Side-chain edits in a minibinder against 2-phospho-L-lactate guanylyltransferase

The starting design is a helical minibinder of 75 residues: HLSEKEIDEGIEFTFSILDNDELLERMVDRGLDEWLNEVVEHPNPKLSEKARKALIKVFRRGAEIEQKKLAEENQ

Its target is 2-phospho-L-lactate guanylyltransferase from Acidimicrobiia: MANPIAFDDQVTVVLVPIKDFRQAKNRLSQRLNADARETLARSMAQRVVQAAGDLSIYVVCNDREVANWAQSVGAEVVWVQRDGLNPAITEAAAQVADLYPHMIIAHADLPHAESLGGIARANTVSIVPDRHRQGTNVLSLPTGTAFEFQYGSGSLYRHMAEAVSCKLNLKVLQIPELQWDIDTPEDLDALQEMSDPGQSS

Folding the sequences together gives this model.
Amino acid sequence: MANPIAFDDQVTVVLVPIKDFRQAKNRLSQRLNADARETLARSMAQRVVQAAGDLSIYVVCNDREVANWAQSVGAEVVWVQRDGLNPAITEAAAQVADLYPHMIIAHADLPHAESLGGIARANTVSIVPDRHRQGTNVLSLPTGTAFEFQYGSGSLYRHMAEAVSCKLNLKVLQIPELQWDIDTPEDLDALQEMSDPGQSS
Amino acid sequence: HLSEKEIDEGIEFTFSILDNDELLERMVDRGLDEWLNEVVEHPNPKLSEKARKALIKVFRRGAEIEQKKLAEENQ
């Protein structure tokens, strides 16, 4: 079955929430010092911003250094007052709802991200999970719905339930490049192996 | 082709197993959620609405089961 409704890329906004590069990836602290973790986090975030392509792209933040960085890489900023991922995304979604009929929310730590295009579908919640099918790496949905954001451990199933509760179509997508995120030392080893397989020791 | 009665019985079976983690996971692995999602599109609204309620509960139980597994791994 073909997708009967192709979305115009100009009607979809990408939101990338970023809290603070200096506090990023603390679970990697035994492998990478603070400067290296910040550098890795900035590099991954830039790749995710670039993956928006021709889509409108906003960084969701409440930190001035993140906002300045976002503008330097060509993203707009949605400034939010609320702390915490779910309140921040809820506030940002409300700010863009009158401007864009559809949104894609993408995590900033997707080192293999190439494109967020082609994910949005009319009246549909589309979810790209992490590799372990526990969390939500990319979430695509119409704006202005009653959908309640429930990020955190186990969010894949919670967001699936929320989509059904809102009577929206539900798609769980298999897009390997977007399912990879970096959280553990083993993830970092895998990333290094793909980037420089001849010199891993 | 399943009759409406057979569809209803399948949905009732789904409700009956929601508290059995191992059986629910096994049935989802065999496509229970996919089948319920098809029934959500059924033209009879009594069946489609009932399937929607079942599917929501299946997914909420899935989230609870996953959270339990993660807590056990962290101990």

The binder lays its fourth helix against a helix of the target. Binder residues R52, L55 and I56 gather around target V164, with R52 also reaching K167 and I56 reaching S165. Binder F59 covers a largely hydrophobic patch formed by target Y157, M160, A161, V164 and L170, and farther along, binder E66 rests against Y157. All structures and binding effects here are computed, not measured, and may be mistaken.

Each mutant is built on and compared with the reference, meaning the best design so far.

1. A63K makes predicted affinity fall sharply. Binder A63, on helix 4, only grazes target G154, Y157 and R158, and with lysine there the complex cannot be modelled reliably. A plausible reason is repulsion between the new positive charge and R158.

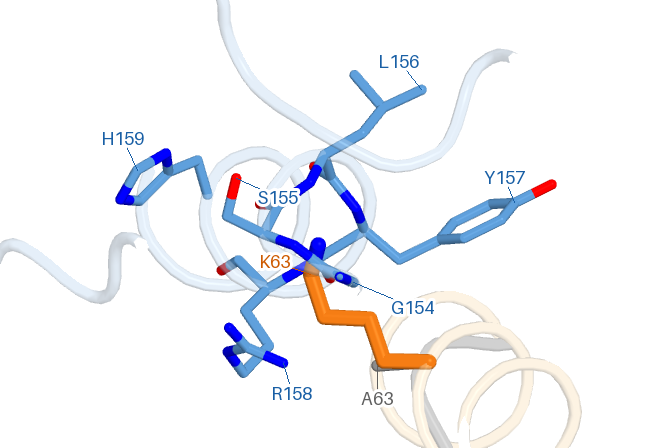
A63K laid onto the reference pose, with the old side chain in gray, the new one in orange and target residues, including G154, Y157 and R158, in blue. Throughout, dashed lines are the polar contacts of just the one model drawn; the discussion ignores those that don't recur across predictions.

2. A63E is predicted to bind more tightly. Where alanine hardly made contact, glutamate lies against target Y157 and R158 and forms a salt bridge with the arginine. Binder Q67 also gains a hydrogen bond to target S153. Together with the lysine result, this suggests that complementing the charge of R158 matters. A63E becomes part of the reference.

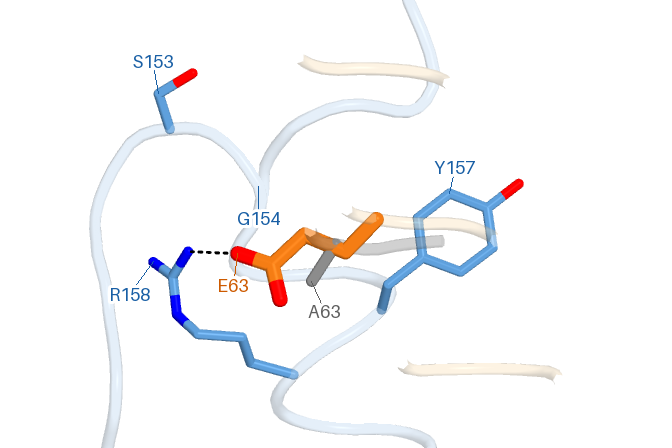
A63E beside target S153, G154, Y157 and R158.

3. With F59M, predicted binding is greatly reduced. In the reference, the ring sits on target M160, A161, V164 and L170, while the mutant has no dependable placement. Methionine is hydrophobic too, but its flexible chain may be a poor substitute for a broad, rigid ring.

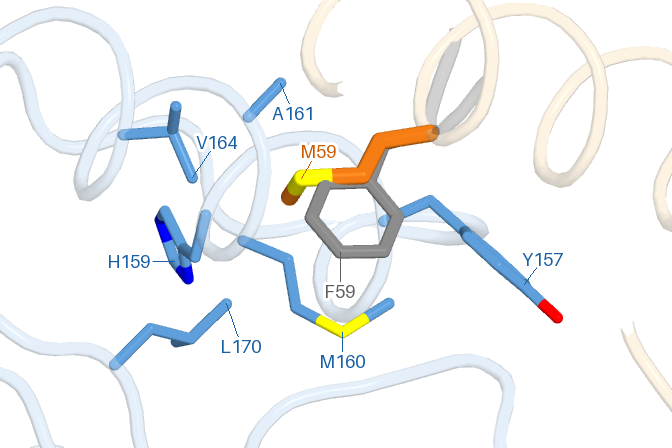
F59M overlaid on the reference pose, near target Y157, M160, A161, V164 and L170.

4. R52Y ranks far lower. Binder R52 lies along target V164 and K167 and donates a hydrogen bond to the V164 backbone. No convincing complex emerges with tyrosine, whose stiff ring probably cannot reproduce that combination of reach and hydrogen bonding.

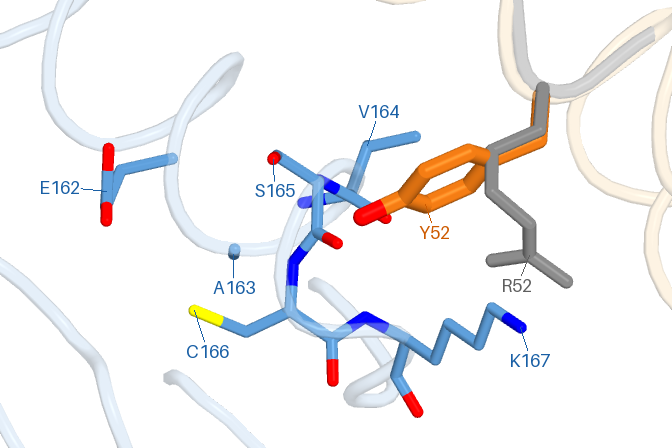
R52Y placed on the reference pose, next to target V164, S165 and K167.

5. F59L leaves predicted binding about unchanged. Leucine keeps target M160 and A161 and picks up Y157, but gives up V164 and L170. The hydrogen bond from binder Q67 to target S153 also goes. Leucine seems to cover enough of the patch in this background, but it offers no advantage, so the reference keeps F59.

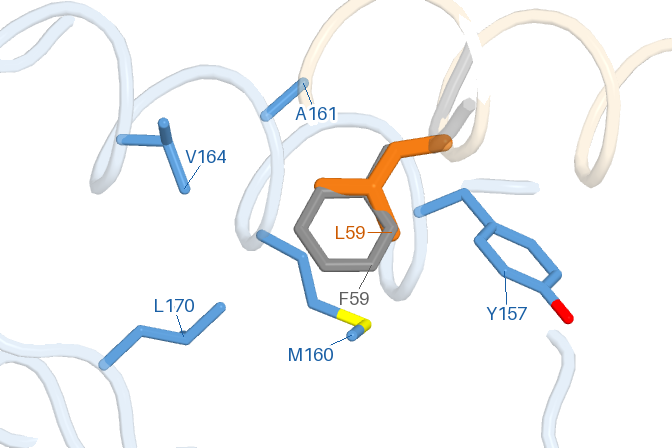
F59L among target Y157, M160, A161, V164 and L170.

6. Predicted affinity falls steeply with L55H. Binder L55 makes a nonpolar contact with target V164, and the histidine mutant cannot be placed with confidence. A valine side chain offers a polar ring no hydrogen-bonding partner, which may explain the loss.

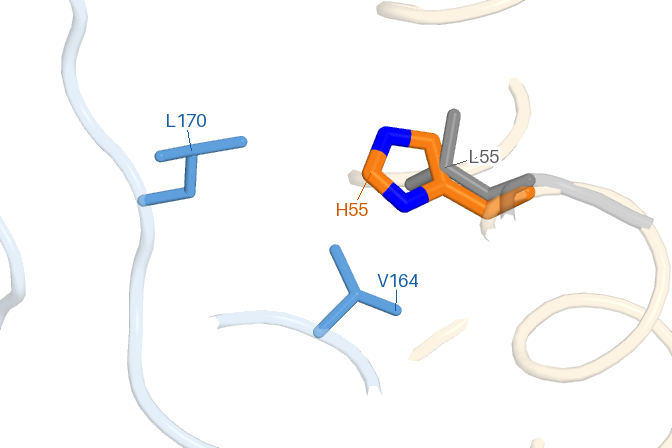
L55H superimposed on the reference pose, with target V164 and L170.

7. E41H makes predicted affinity rise sharply. This position is on binder helix 3, outside the main contact helix. Glutamate only brushes N169, on a target strand, whereas histidine forms a hydrogen bond with it. The ring may suit the geometry of this neutral partner better, anchoring another part of the binder. The reference now carries E41H/A63E.

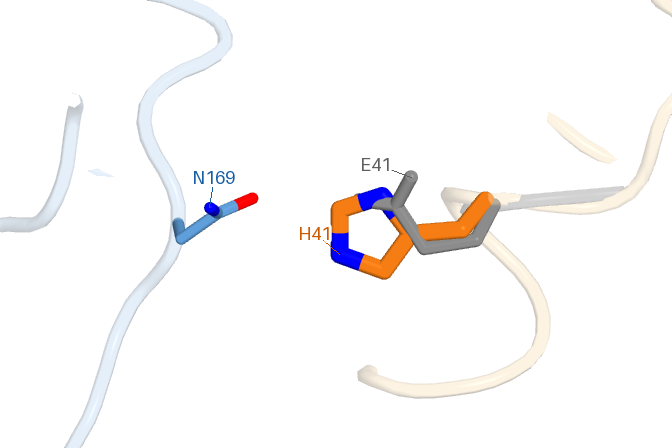
E41H next to target N169.

8. F59V is predicted to bind far more weakly. Phenylalanine in this reference spans target Y157, M160, A161, V164 and L170, and valine yields no trustworthy bound structure. Its short, beta-branched side chain probably leaves much of the patch uncovered, and it is also less favorable in a helix.

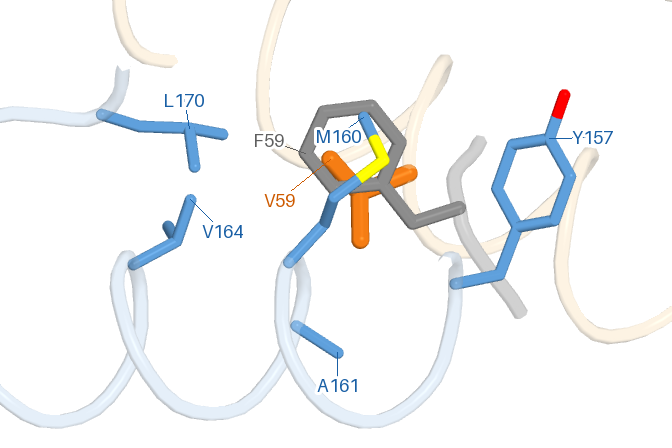
F59V with target Y157, M160, A161, V164 and L170.

9. For R52K, predicted binding is strongly reduced. Arginine contacts target V164 and K167 and bonds to the V164 backbone, while the lysine mutant has no well-defined binding mode. Lysine keeps the positive charge, so the shape and hydrogen bonding of the guanidinium group are likely what count.

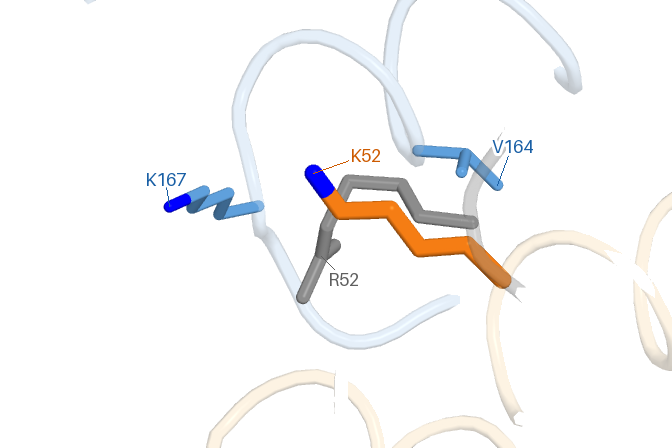
R52K beside target V164 and K167.

10. G62I ranks about level with the reference. Glycine, on binder helix 4, scarcely reaches target Y157, and isoleucine settles against it. Binder E63 adds contact with target G154, but the hydrogen bond between binder H41 and target N169 disappears. The gains and the loss may cancel, and G62 stays.

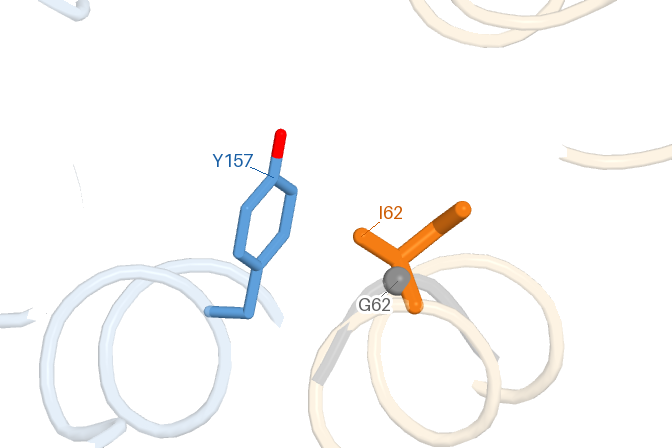
G62I beside target Y157.

11. F59L, now on the E41H/A63E reference, is predicted to bind more weakly. Leucine again touches target Y157, M160 and A161 and misses V164 and L170. This time binder H41 also loses its hydrogen bond to target N169. The earlier background had no such bond to lose, which could be why the same edit was neutral there.

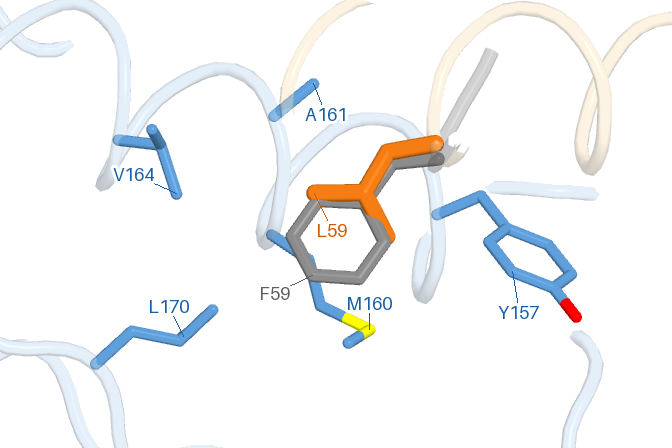
F59L in the E41H/A63E background, with target Y157, M160, A161, V164 and L170.

12. I56F brings a large fall in predicted affinity. Binder I56 fits against target V164 and S165, and with phenylalanine the binder's position becomes uncertain. The larger ring may simply not fit where the helices meet.

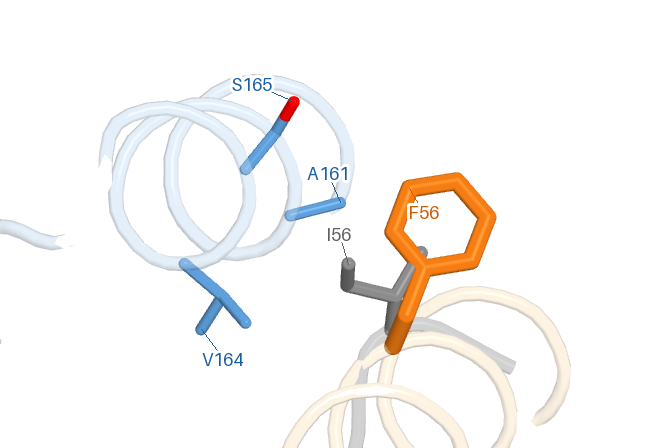
I56F near target A161, V164 and S165.

13. Predicted binding is improved by E66L. Glutamate leans on target Y157, and leucine keeps that contact while extending to Q134 in a target loop. Binder Q67 trades a hydrogen bond with Q134 for one with the backbone of target S153, and binder F59 loses touch with Y157. A nonpolar side chain probably suits the tyrosine ring better than a carboxylate does. The reference becomes E41H/A63E/E66L.

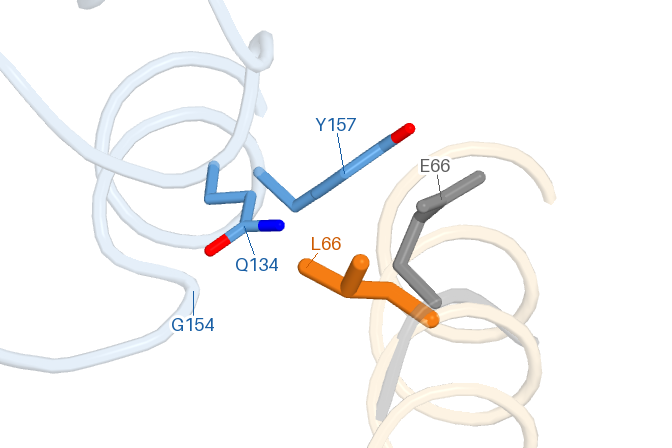
E66L with target Q134, G154 and Y157.

14. E63Q ranks far below the reference. Glutamine still lies against target Y157 and R158 and adds G154, but the salt bridge to R158 is gone, as is the contact between binder L70 and target Q134. Since glutamine is nearly the same size as glutamate, this points to the negative charge as the important feature.

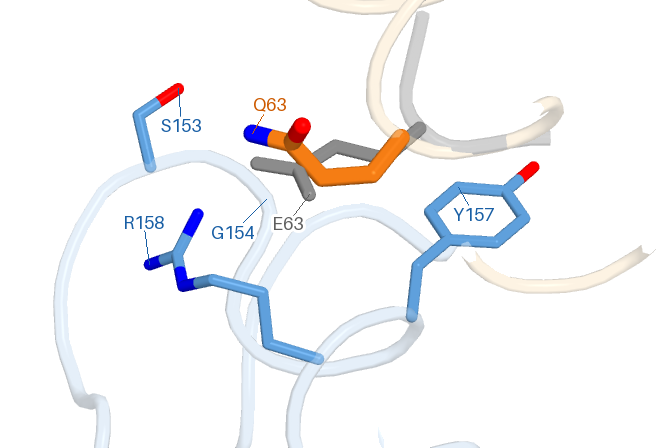
E63Q beside target S153, G154, Y157 and R158.

15. When G62I is made on the E41H/A63E/E66L reference, predicted affinity falls. Isoleucine again makes the contact with target Y157 that glycine barely offers, while binder F59 regains Y157 and binder E63 reaches target G154. However, binder L66 and L70 both come away from target Q134, and binder Q67 loses its bond to the target S153 backbone. Extra bulk one turn from L66 may unseat this end of the helix, and the edit is not kept.

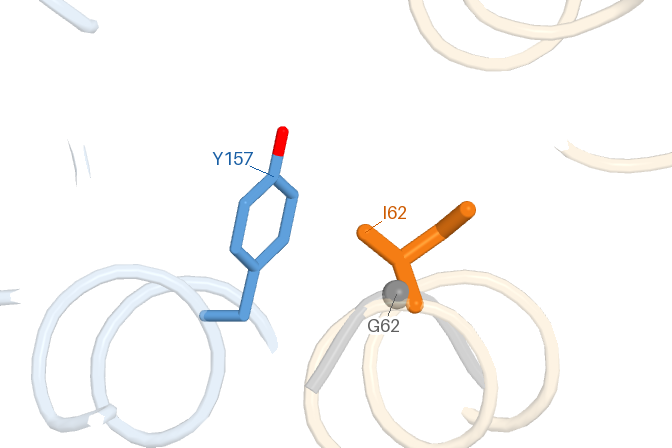
G62I in the E41H/A63E/E66L background, with target Y157.

The best design overall is E41H/A63E/E66L, which ranks far higher than the start and has a confidently predicted interface: HLSEKEIDEGIEFTFSILDNDELLERMVDRGLDEWLNEVVHHPNPKLSEKARKALIKVFRRGEEILQKKLAEENQ

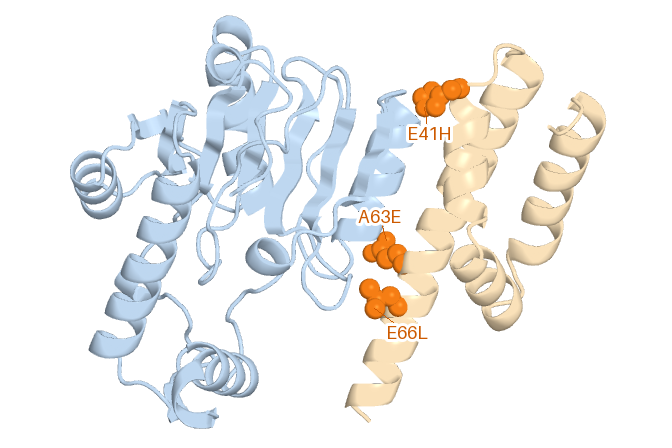
The whole final complex, with the target in pale blue, the binder in pale orange and the E41H/A63E/E66L side chains as orange spheres.

For this target, the predictions favor a helix with a closely fitted hydrophobic center. Binder F59 covers target M160, A161, V164 and L170, and aliphatic L55 and I56 flank V164. At one end, arginine at binder position 52 bonds to the V164 backbone, and binder E49 pairs with target K167. Toward the other end, the predictions favor a negative charge at 63 facing target R158 and a nonpolar leucine at 66 against target Y157 and Q134. Binder Q67 and L70 add contacts with the target loops at S153 and Q134, respectively.

On binder helix 3, N37 bonds to the backbone of target L170, and histidine is favored at 41. Its hydrogen bond to target N169 is not among the final model's main contacts, so that explanation remains tentative.

The predictions argue against lysine or neutral glutamine at 63, a polar ring at 55, aromatic bulk at 56, and lysine or tyrosine at 52. They also disfavor methionine and valine at 59. Leucine at 59 and isoleucine at 62 are at best neutral, and either can lower predicted affinity depending on the other edits present.